The target was an NTF2 fold domain-containing protein from Pseudomonadota, possibly a single domain of it, and the starting design was a minibinder of 65 residues.

Target: MKIHHWLLTCMFIYPSLAARADSGAQPVTEQQALRLTEIYVTQHYGKETAQAQKPYRVKKDGEHWIISGKPPKALGGNFRAVIGANGQLEKITHSK

Starting design: QSEIMGLTEEELIEIAKRNGPKALLQRALDLLEKNPEIEDDAFMRFLGKILDVHNRMIAEAAANQ

Backbone model:
């Protein structure tokens, strides 16, 4: 029964989303882009990578957010993600 | 209604079409706000599924403009 409370939240959010149907003109904020990037990095590279490369570096480039992980002190690289104004993941890579 | 765990990609697409182009994004952001600690792998996978559909809908809309 441990997976249930966020599922209940999903059920009750549907009507409020309907009330906000006209939202295509509102770009995501810096904090929202950072939160989304954590999910995208977890999805593509795993939770350990997403957590280990904090704090993330963020820069705004036009209507896009450029977000990258903290470079490791050892071998390997960091992630780099481009987040669009609507929160979409436009590009994600992990360097060496 | 249907079980939340049973939400399919097709159902998520329908929500986005009915409620606007950022509906799924706003849902994901609302879930993150209400669950500030991300502890559950199933929760993370569900958020990822929502965002996968959102990203497809945005790309499709851009191709039609």
């Amino acid at each position: 029964m441990k997976i249930h409370h966020w599922l209940l939240t999903c059920m009750f959010i549907y009507p409020s989303l309907a009330a906000r149907a006209d939202s295509g003109a509102q770009p995501v904020t810096e904090q929202q882009a950072l939160r989304l990037t954590e999910i995208y990095v977890t999805q593509h590279y795993g939770k350990e990578t997403a957590q280990a490369q904090k704090p993330y570096r963020v820069k705004k480039d036009g209507e896009h957010w450029i977000i990258s992980g903290k470079p490791p002190k050892a071998l390997g690289g960091n992630f780099r993600a481009v987040i669009g104004a609507n929160g979409q993941l436009e590009k994600i890579t992990h360097s060496k | 209604q249907s079980e939340i765990m049973g939400l399919t990609e097709e159902e998520l697409i329908e929500i986005a079409k009915r409620n606007g182009p950022k509906a799924l994004l706003q849902r994901a952001l609302d879930l993150l706000e209400k669950n500030p600690e991300i502890e559950d792998d199933a929760f993370m996978r569900f958020l990822g599924k929502i965002l996968d559909v959102h990203n497809r809908m945005i790309a499709e809309a851009a191709a039609n403009q």

All structures and outcomes here were computed, with binding predicted from a model's interface score and never measured.

The binder's second and third helices laid L25, L29, L32, M44, L47 and L51 against a largely nonpolar patch around target L36, I39 and Y40. Beside it, binder G48 and D52 hydrogen-bonded to target Q43, while binder H54 and N55 reached the target loop spanning N86 to L89. Other binder residues, including I4, I15 and F43, met the target's N-terminal stretch.

## Round 1: positions 43 and 55

The binder's third helix received F to Y at position 43 and N to K at position 55. F43 had rested on target W6, while N55 had packed against target Q88 and hydrogen-bonded to the L89 backbone. The variant scored far below the starting design and had no reliable pose. An added hydroxyl or a charge replacing the amide could have been responsible.

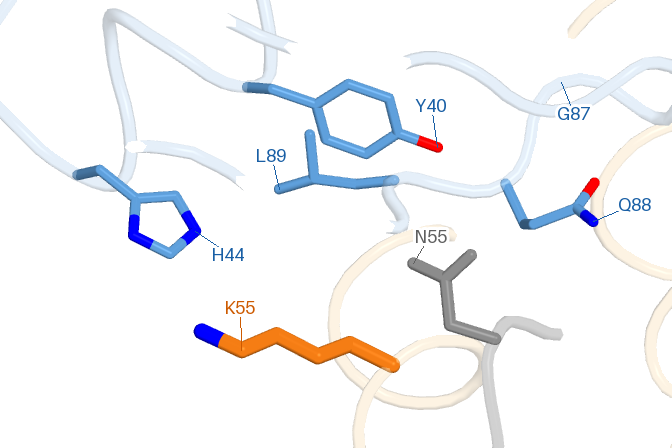
N to K at position 55 near target Y40, Q88 and L89, with the old side chain gray, the new one orange and target residues blue. Each close-up shows one of several predicted models, with close polar atoms joined by dashes; the discussion ignores those that don't recur across predictions.

## Round 2: positions 5, 19, 26 and 34

The edits were M to F at position 5, N to P at 19, Q to K at 26 and K to I at 34. N19 and Q26 had packed against target A18 and R20, while M5 and K34 had grazed target L7 and T9. The modelled interface deteriorated sharply, leaving the binder's placement uncertain. Proline may have disturbed the first helix, or lysine may have been repelled by target R20.

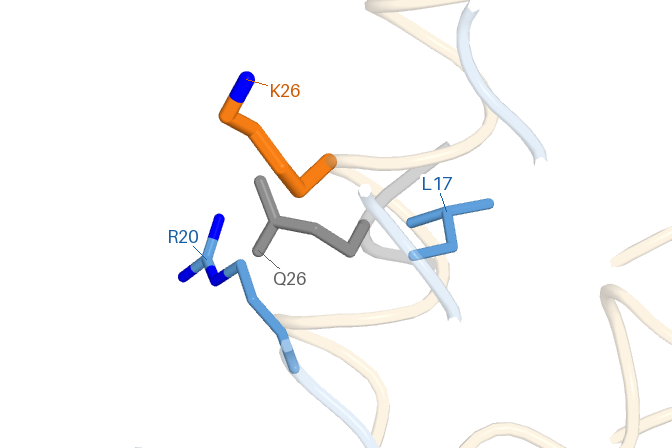
Q to K at position 26, overlaid on the earlier pose beside target L17 and R20.

## Round 3: positions 19 and 23

N to V at position 19 came with A to V at 23. The old residues had packed against target A18 and brushed L17, respectively. This pair was far inferior by the score. The binder moved, V19 met target P15, and V23 skimmed target A25. Binder L32 and N55 lost their packing against target I39 and Q88, a cost that new contacts with target L8 and F12 apparently could not repay.

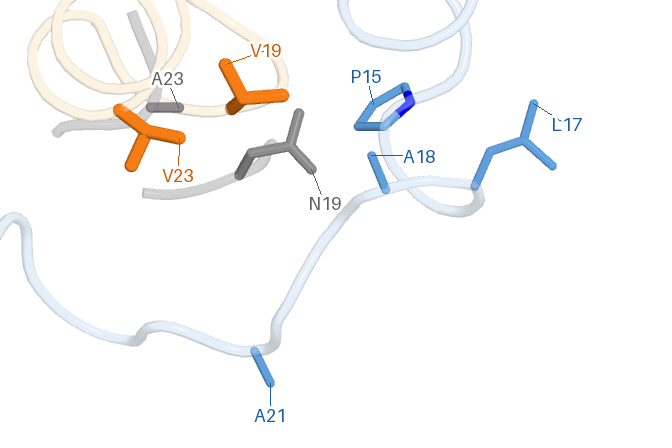
N to V at position 19 and A to V at 23, with target P15, L17, A18 and A21.

## Round 4: positions 22 and 58

This round combined K to Q at position 22 with I to A at 58. K22 had contacted target G24 and hydrogen-bonded to the Q26 backbone, and I58 had leaned on target Q88. The design came out far behind in the prediction. Binder Q22 only grazed the target, A58 had no lasting contact, and hydrogen bonds from binder D52, H54 and N55 vanished. Shortening position 58 may have loosened the third helix.

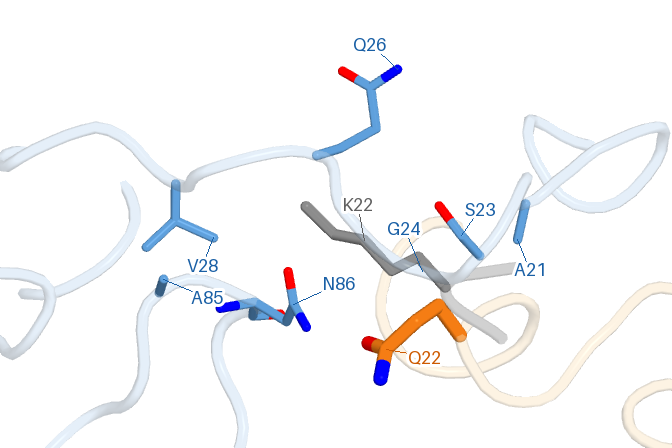
K to Q at position 22, with target G24, Q26 and N86.

## Round 5: positions 7, 19, 35 and 47

The edits were L to Y at position 7, N to I at 19, N to S at 35 and L to M at 47. L7, N19 and L47 had packed against target Y14, A18 and I39, and N35 had brushed target W6 and R35. The variant scored below the running best. In an altered pose, Y7 met target F12 and I13, I19 lost contact, and M47 stayed on target I39. Extra packing around target F12 again brought no net benefit.

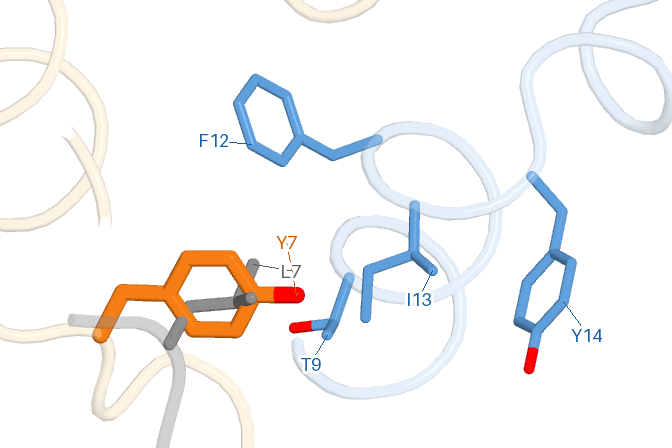
L to Y at position 7, with target F12, I13 and Y14.

## Round 6: positions 23 and 27

The second helix took A to V at position 23 and R to N at 27. A23 had grazed target L17, and R27 had packed against it. The modelled interface deteriorated. With the binder repositioned, V23 lay on target P15 and N27 only skimmed target M11 and P15. Valine, a poor helix former shared with round 3, was a possible culprit.

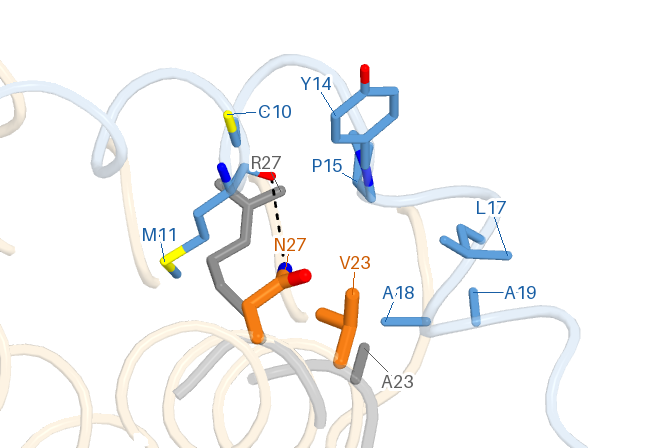
R to N at position 27 and A to V at 23, with target M11, P15 and L17.

## Round 7: positions 32, 40, 43 and 52

L to M at position 32 joined D to R at 40, F to Y at 43 and D to L at 52. L32 had contacted target R35 and I39, D40 and F43 had engaged target W6, and D52 had hydrogen-bonded to target Q43. The result was far inferior by the score, with no dependable pose. Leucine could not supply the side-chain bond to target Q43, though any of these edits might have contributed.

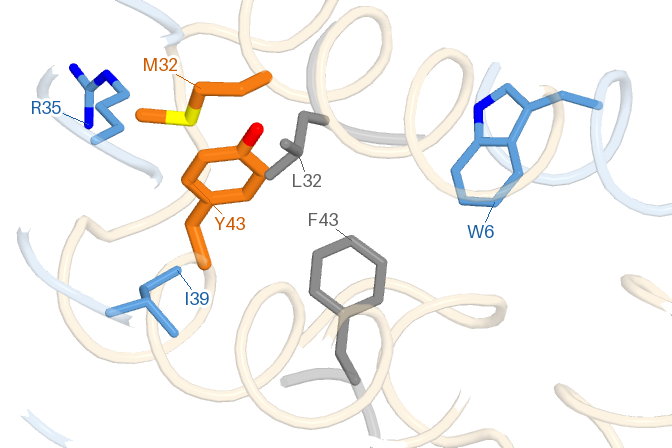
L to M at position 32 and F to Y at 43, with target W6, R35 and I39.

## Round 8: positions 5 and 36

Two binder loop residues changed, M to R at position 5 and P to Y at 36. They had made only glancing contact with target L7 and R35, respectively. The variant came out behind in the prediction. The pose moved, and neither new residue held a contact. Such marginal interactions explained little, although losing proline could have relaxed its loop.

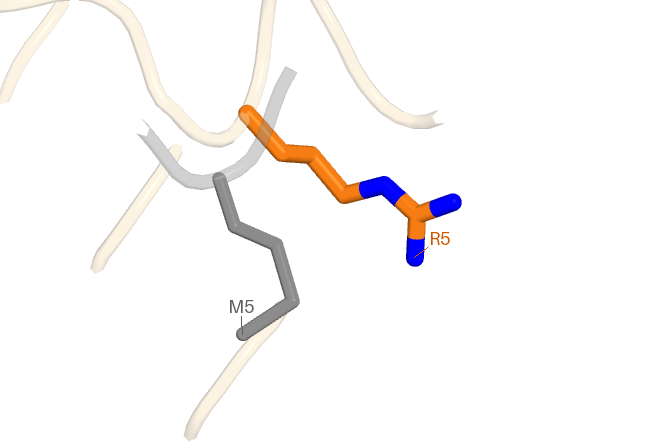
M to R at position 5, with the old binder overlaid on the new pose and no target residue near enough to draw.

## Round 9: positions 4, 25, 46 and 51

The edits were I to T at position 4, L to F at 25, F to M at 46 and L to Q at 51. I4 and F46 had packed around target C10, L25 against target L36, N86 and G87, and L51 against target L36, I39 and Y40. This design scored far below the running best and could not be placed reliably. A polar amide and a bulky ring probably suited the leucine-covered patch poorly.

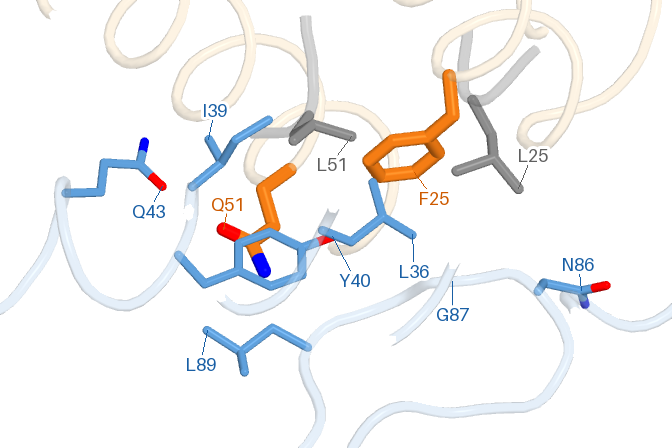
L to F at position 25 and L to Q at 51, overlaid on the earlier pose near target L36, I39 and Y40.

## Round 10: positions 4 and 20

I to L at position 4 was paired with G to A at 20. I4 had rested on target L7, C10 and M11, and G20 had brushed target A21. The modelled interface deteriorated greatly. Both new residues lacked stable contacts in a changed pose, although binder M5 found target L8. Alanine may have strained a turn that needed glycine's flexibility.

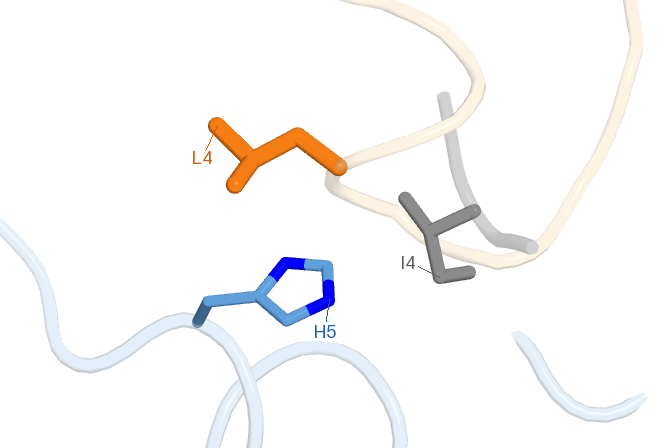
I to L at position 4, with the old binder overlaid on the new pose near target H5.

## Round 11: positions 27, 39, 54 and 55

The edits were R to M at position 27, E to R at 39, H to F at 54 and N to Q at 55. R27 had packed against target L17, and E39 had grazed target K47. H54 and N55 had hydrogen-bonded to the target backbone at N86 and L89, with N55 also against Q88. The variant came out ahead in the prediction and became the running best, carrying all four edits forward.

The pose adjusted. Binder R39 formed a salt bridge with target E38 and a backbone hydrogen bond to K47, despite the like charge of target K54 nearby. Binder F54 packed against target G87 and Q88, while Q55 kept the L89 backbone bond and packed against target Y40 and L89. M27 merely brushed target L17, and binder I58 lost its packing on target Q88. The charge pairing, the nonpolar ring and the longer amide plausibly all helped, but no edit was isolated.

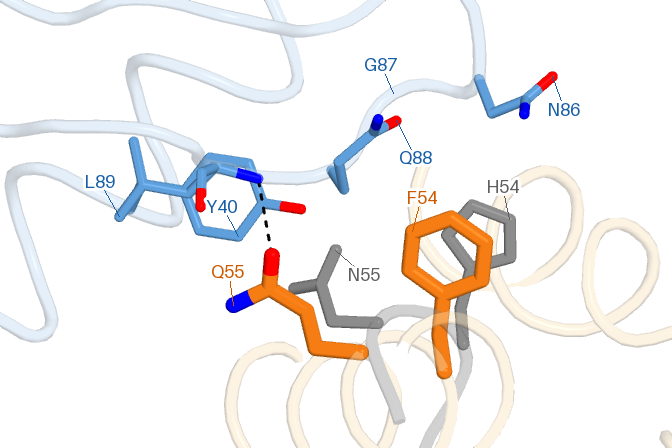
N to Q at position 55 and H to F at 54, with target Y40, G87, Q88 and L89.

## Round 12: positions 19 and 22

N to E at position 19 accompanied K to Q at 22. N19 had skimmed target L17, A18 and A21, while K22 had hydrogen-bonded to the target backbone at G24 and Q26 and packed against G24 and N86. The modelled interface improved, and both edits entered the running best.

Neither new residue made more than light contact, and binder Q26 left target R20, but binder R39 gained packing against target E38. The contacts did not clearly explain the gain. The same edit at position 22 had been part of the losing pair in round 4, so its partner or the surrounding design apparently mattered.

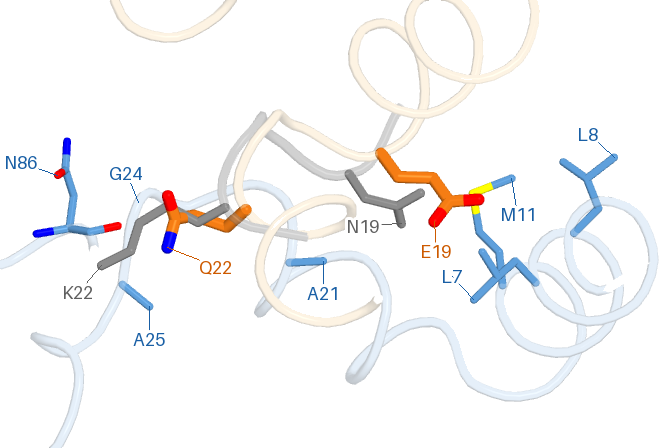
K to Q at position 22 and N to E at 19, with target M11, A21, G24 and N86.

## Round 13: positions 19, 39, 54 and 58

E to N at position 19, R to E at 39 and F to H at 54 restored starting residues, alongside I to V at 58. R39 had paired with target E38, F54 had covered target G87 and Q88, and E19 and I58 had made only faint contacts. The variant scored far below the running best.

In the displaced pose, E39 had no stable partner and H54 only brushed target Q88. Binder E33 lost its salt bridge to target R35, and Q55 its bond to the target L89 backbone. This supported a role for R39 and F54 without separating them.

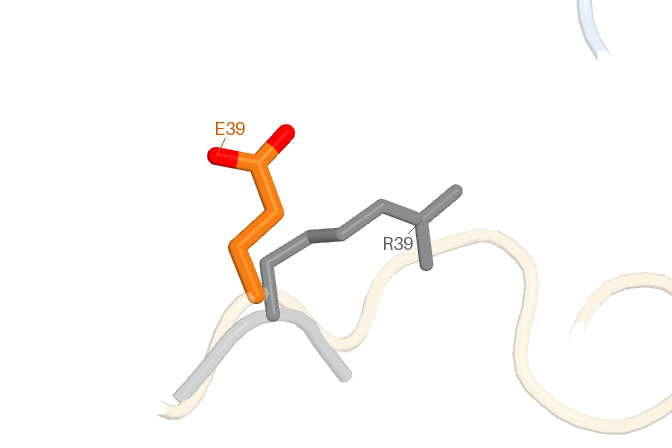
R to E at position 39, with the old binder overlaid on the new pose and no target residue within drawing range.

## Round 14: positions 37, 54, 55 and 58

The edits were E to G at position 37, F to H at 54, Q to N at 55 and I to E at 58. E37 had lacked a lasting contact, while F54, Q55 and, lightly, I58 had met the target's N86 to L89 loop. The design was far inferior by the score and yielded no trustworthy pose. Remodelling so much of the surface facing that loop was the likeliest cause.

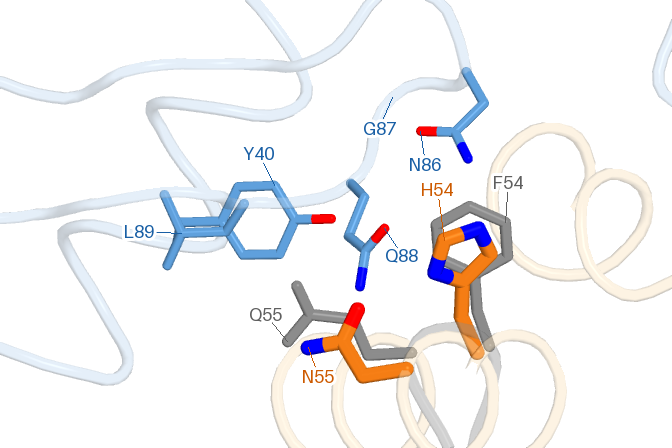
Q to N at position 55 and F to H at 54, overlaid on the earlier pose beside target G87, Q88 and L89.

## Round 15: positions 19, 22, 39 and 55

This round made E to Y at position 19, Q to L at 22, R to S at 39 and Q to V at 55. E19 and Q22 had touched the target lightly, whereas R39 had bonded to target E38 and K47, and Q55 to the target L89 backbone. The variant fell far behind in the prediction, its pose unresolved. Serine could not form the salt bridge, nor valine a side-chain hydrogen bond, which may account for the loss.

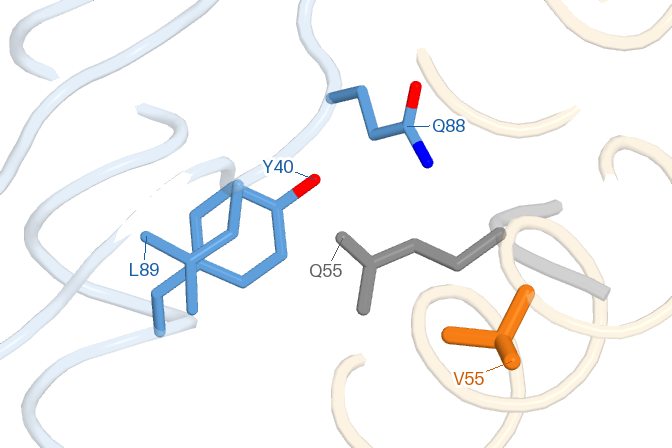
Q to V at position 55, overlaid on the earlier pose near target Y40, Q88 and L89.

## Round 16: positions 3, 23, 25 and 29

The edits were E to F at position 3, A to D at 23, and L to F at both 25 and 29. E3 had lain against target M1, A23 had held no contact, and both leucines had packed against target L36. The modelled interface deteriorated severely, with no credible placement. The rings may have crowded target L36, consistent with round 9, which also put phenylalanine at position 25.

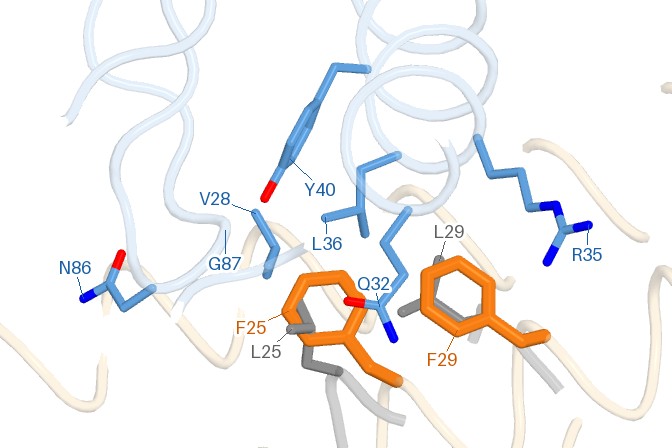
L to F at positions 25 and 29, overlaid on the earlier pose near target Q32, L36 and G87.

## Round 17: positions 47 and 58

The third helix received L to A at position 47 and I to R at 58. L47 had packed against target I39, and I58 had grazed target N86 and Q88. This pair scored below the running best. A47 still met target I39 and R58 hydrogen-bonded to target Q88, but the pose moved, breaking binder E33's salt bridge to target R35 and M44's contact with target T42. Neither alanine here nor methionine earlier seemed to fit as leucine did, though neither was tested alone.

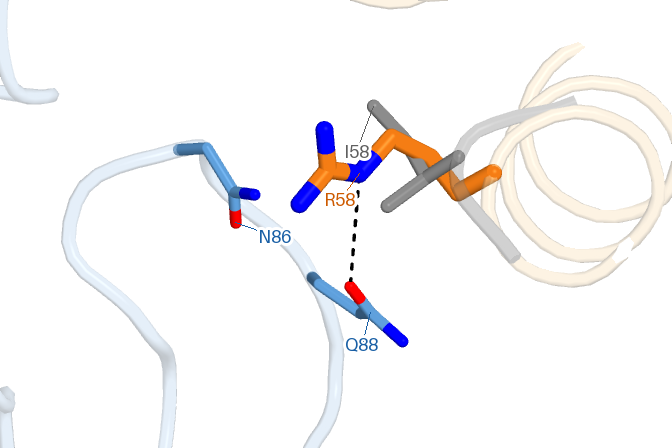
I to R at position 58, with target N86 and Q88.

## Round 18: positions 15 and 29

I to M at position 15 came with L to M at 29. I15 had brushed target L7, and L29 had packed against target Q32 and L36. The variant was inferior by the score. M29 kept the same partners, M15 had none, and binder R39 lost its packing against target E38. Flexible methionines may have held the helices less firmly, but the contacts left the cause unclear.

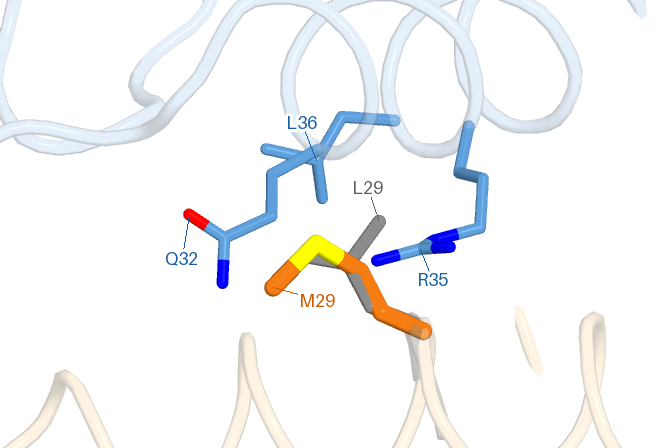
L to M at position 29, with the old binder overlaid on the new pose near target Q32, R35 and L36.

## The overall best design

The best design came from round 12. It carried E19, Q22, M27, R39, F54 and Q55, scored far above the start, and had a confidently predicted interface.

Final design: QSEIMGLTEEELIEIAKREGPQALLQMALDLLEKNPEIRDDAFMRFLGKILDVFQRMIAEAAANQ

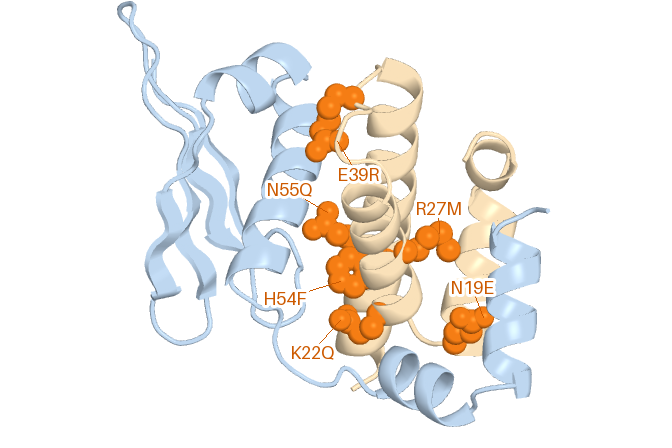
The final complex, with the target pale blue, the binder pale orange and side chains differing from the start as orange spheres.

## What this target wants

The predictions favored an aliphatic center, with binder L25, L29, L32, M44, L47 and L51 covering the patch around target L36 and I39. Around it they favored complementary charges: binder R39 with target E38, binder E33 with target R35, and binder D41 with target K47. Binder G48 and D52 supplied hydrogen bonds to target Q43. At the target's G87 to L89 segment, the preferred combination was phenylalanine at binder position 54 and glutamine at 55, whose amide could reach the backbone.

The predictions disfavored variants that made the central leucines aromatic, smaller, more flexible or polar, or that removed R39, F54 or Q55 once these were in place. Chasing contacts around target F12 and P15 also went unrewarded. Because every round combined edits, these preferences were firmer for groups of residues than for any single position.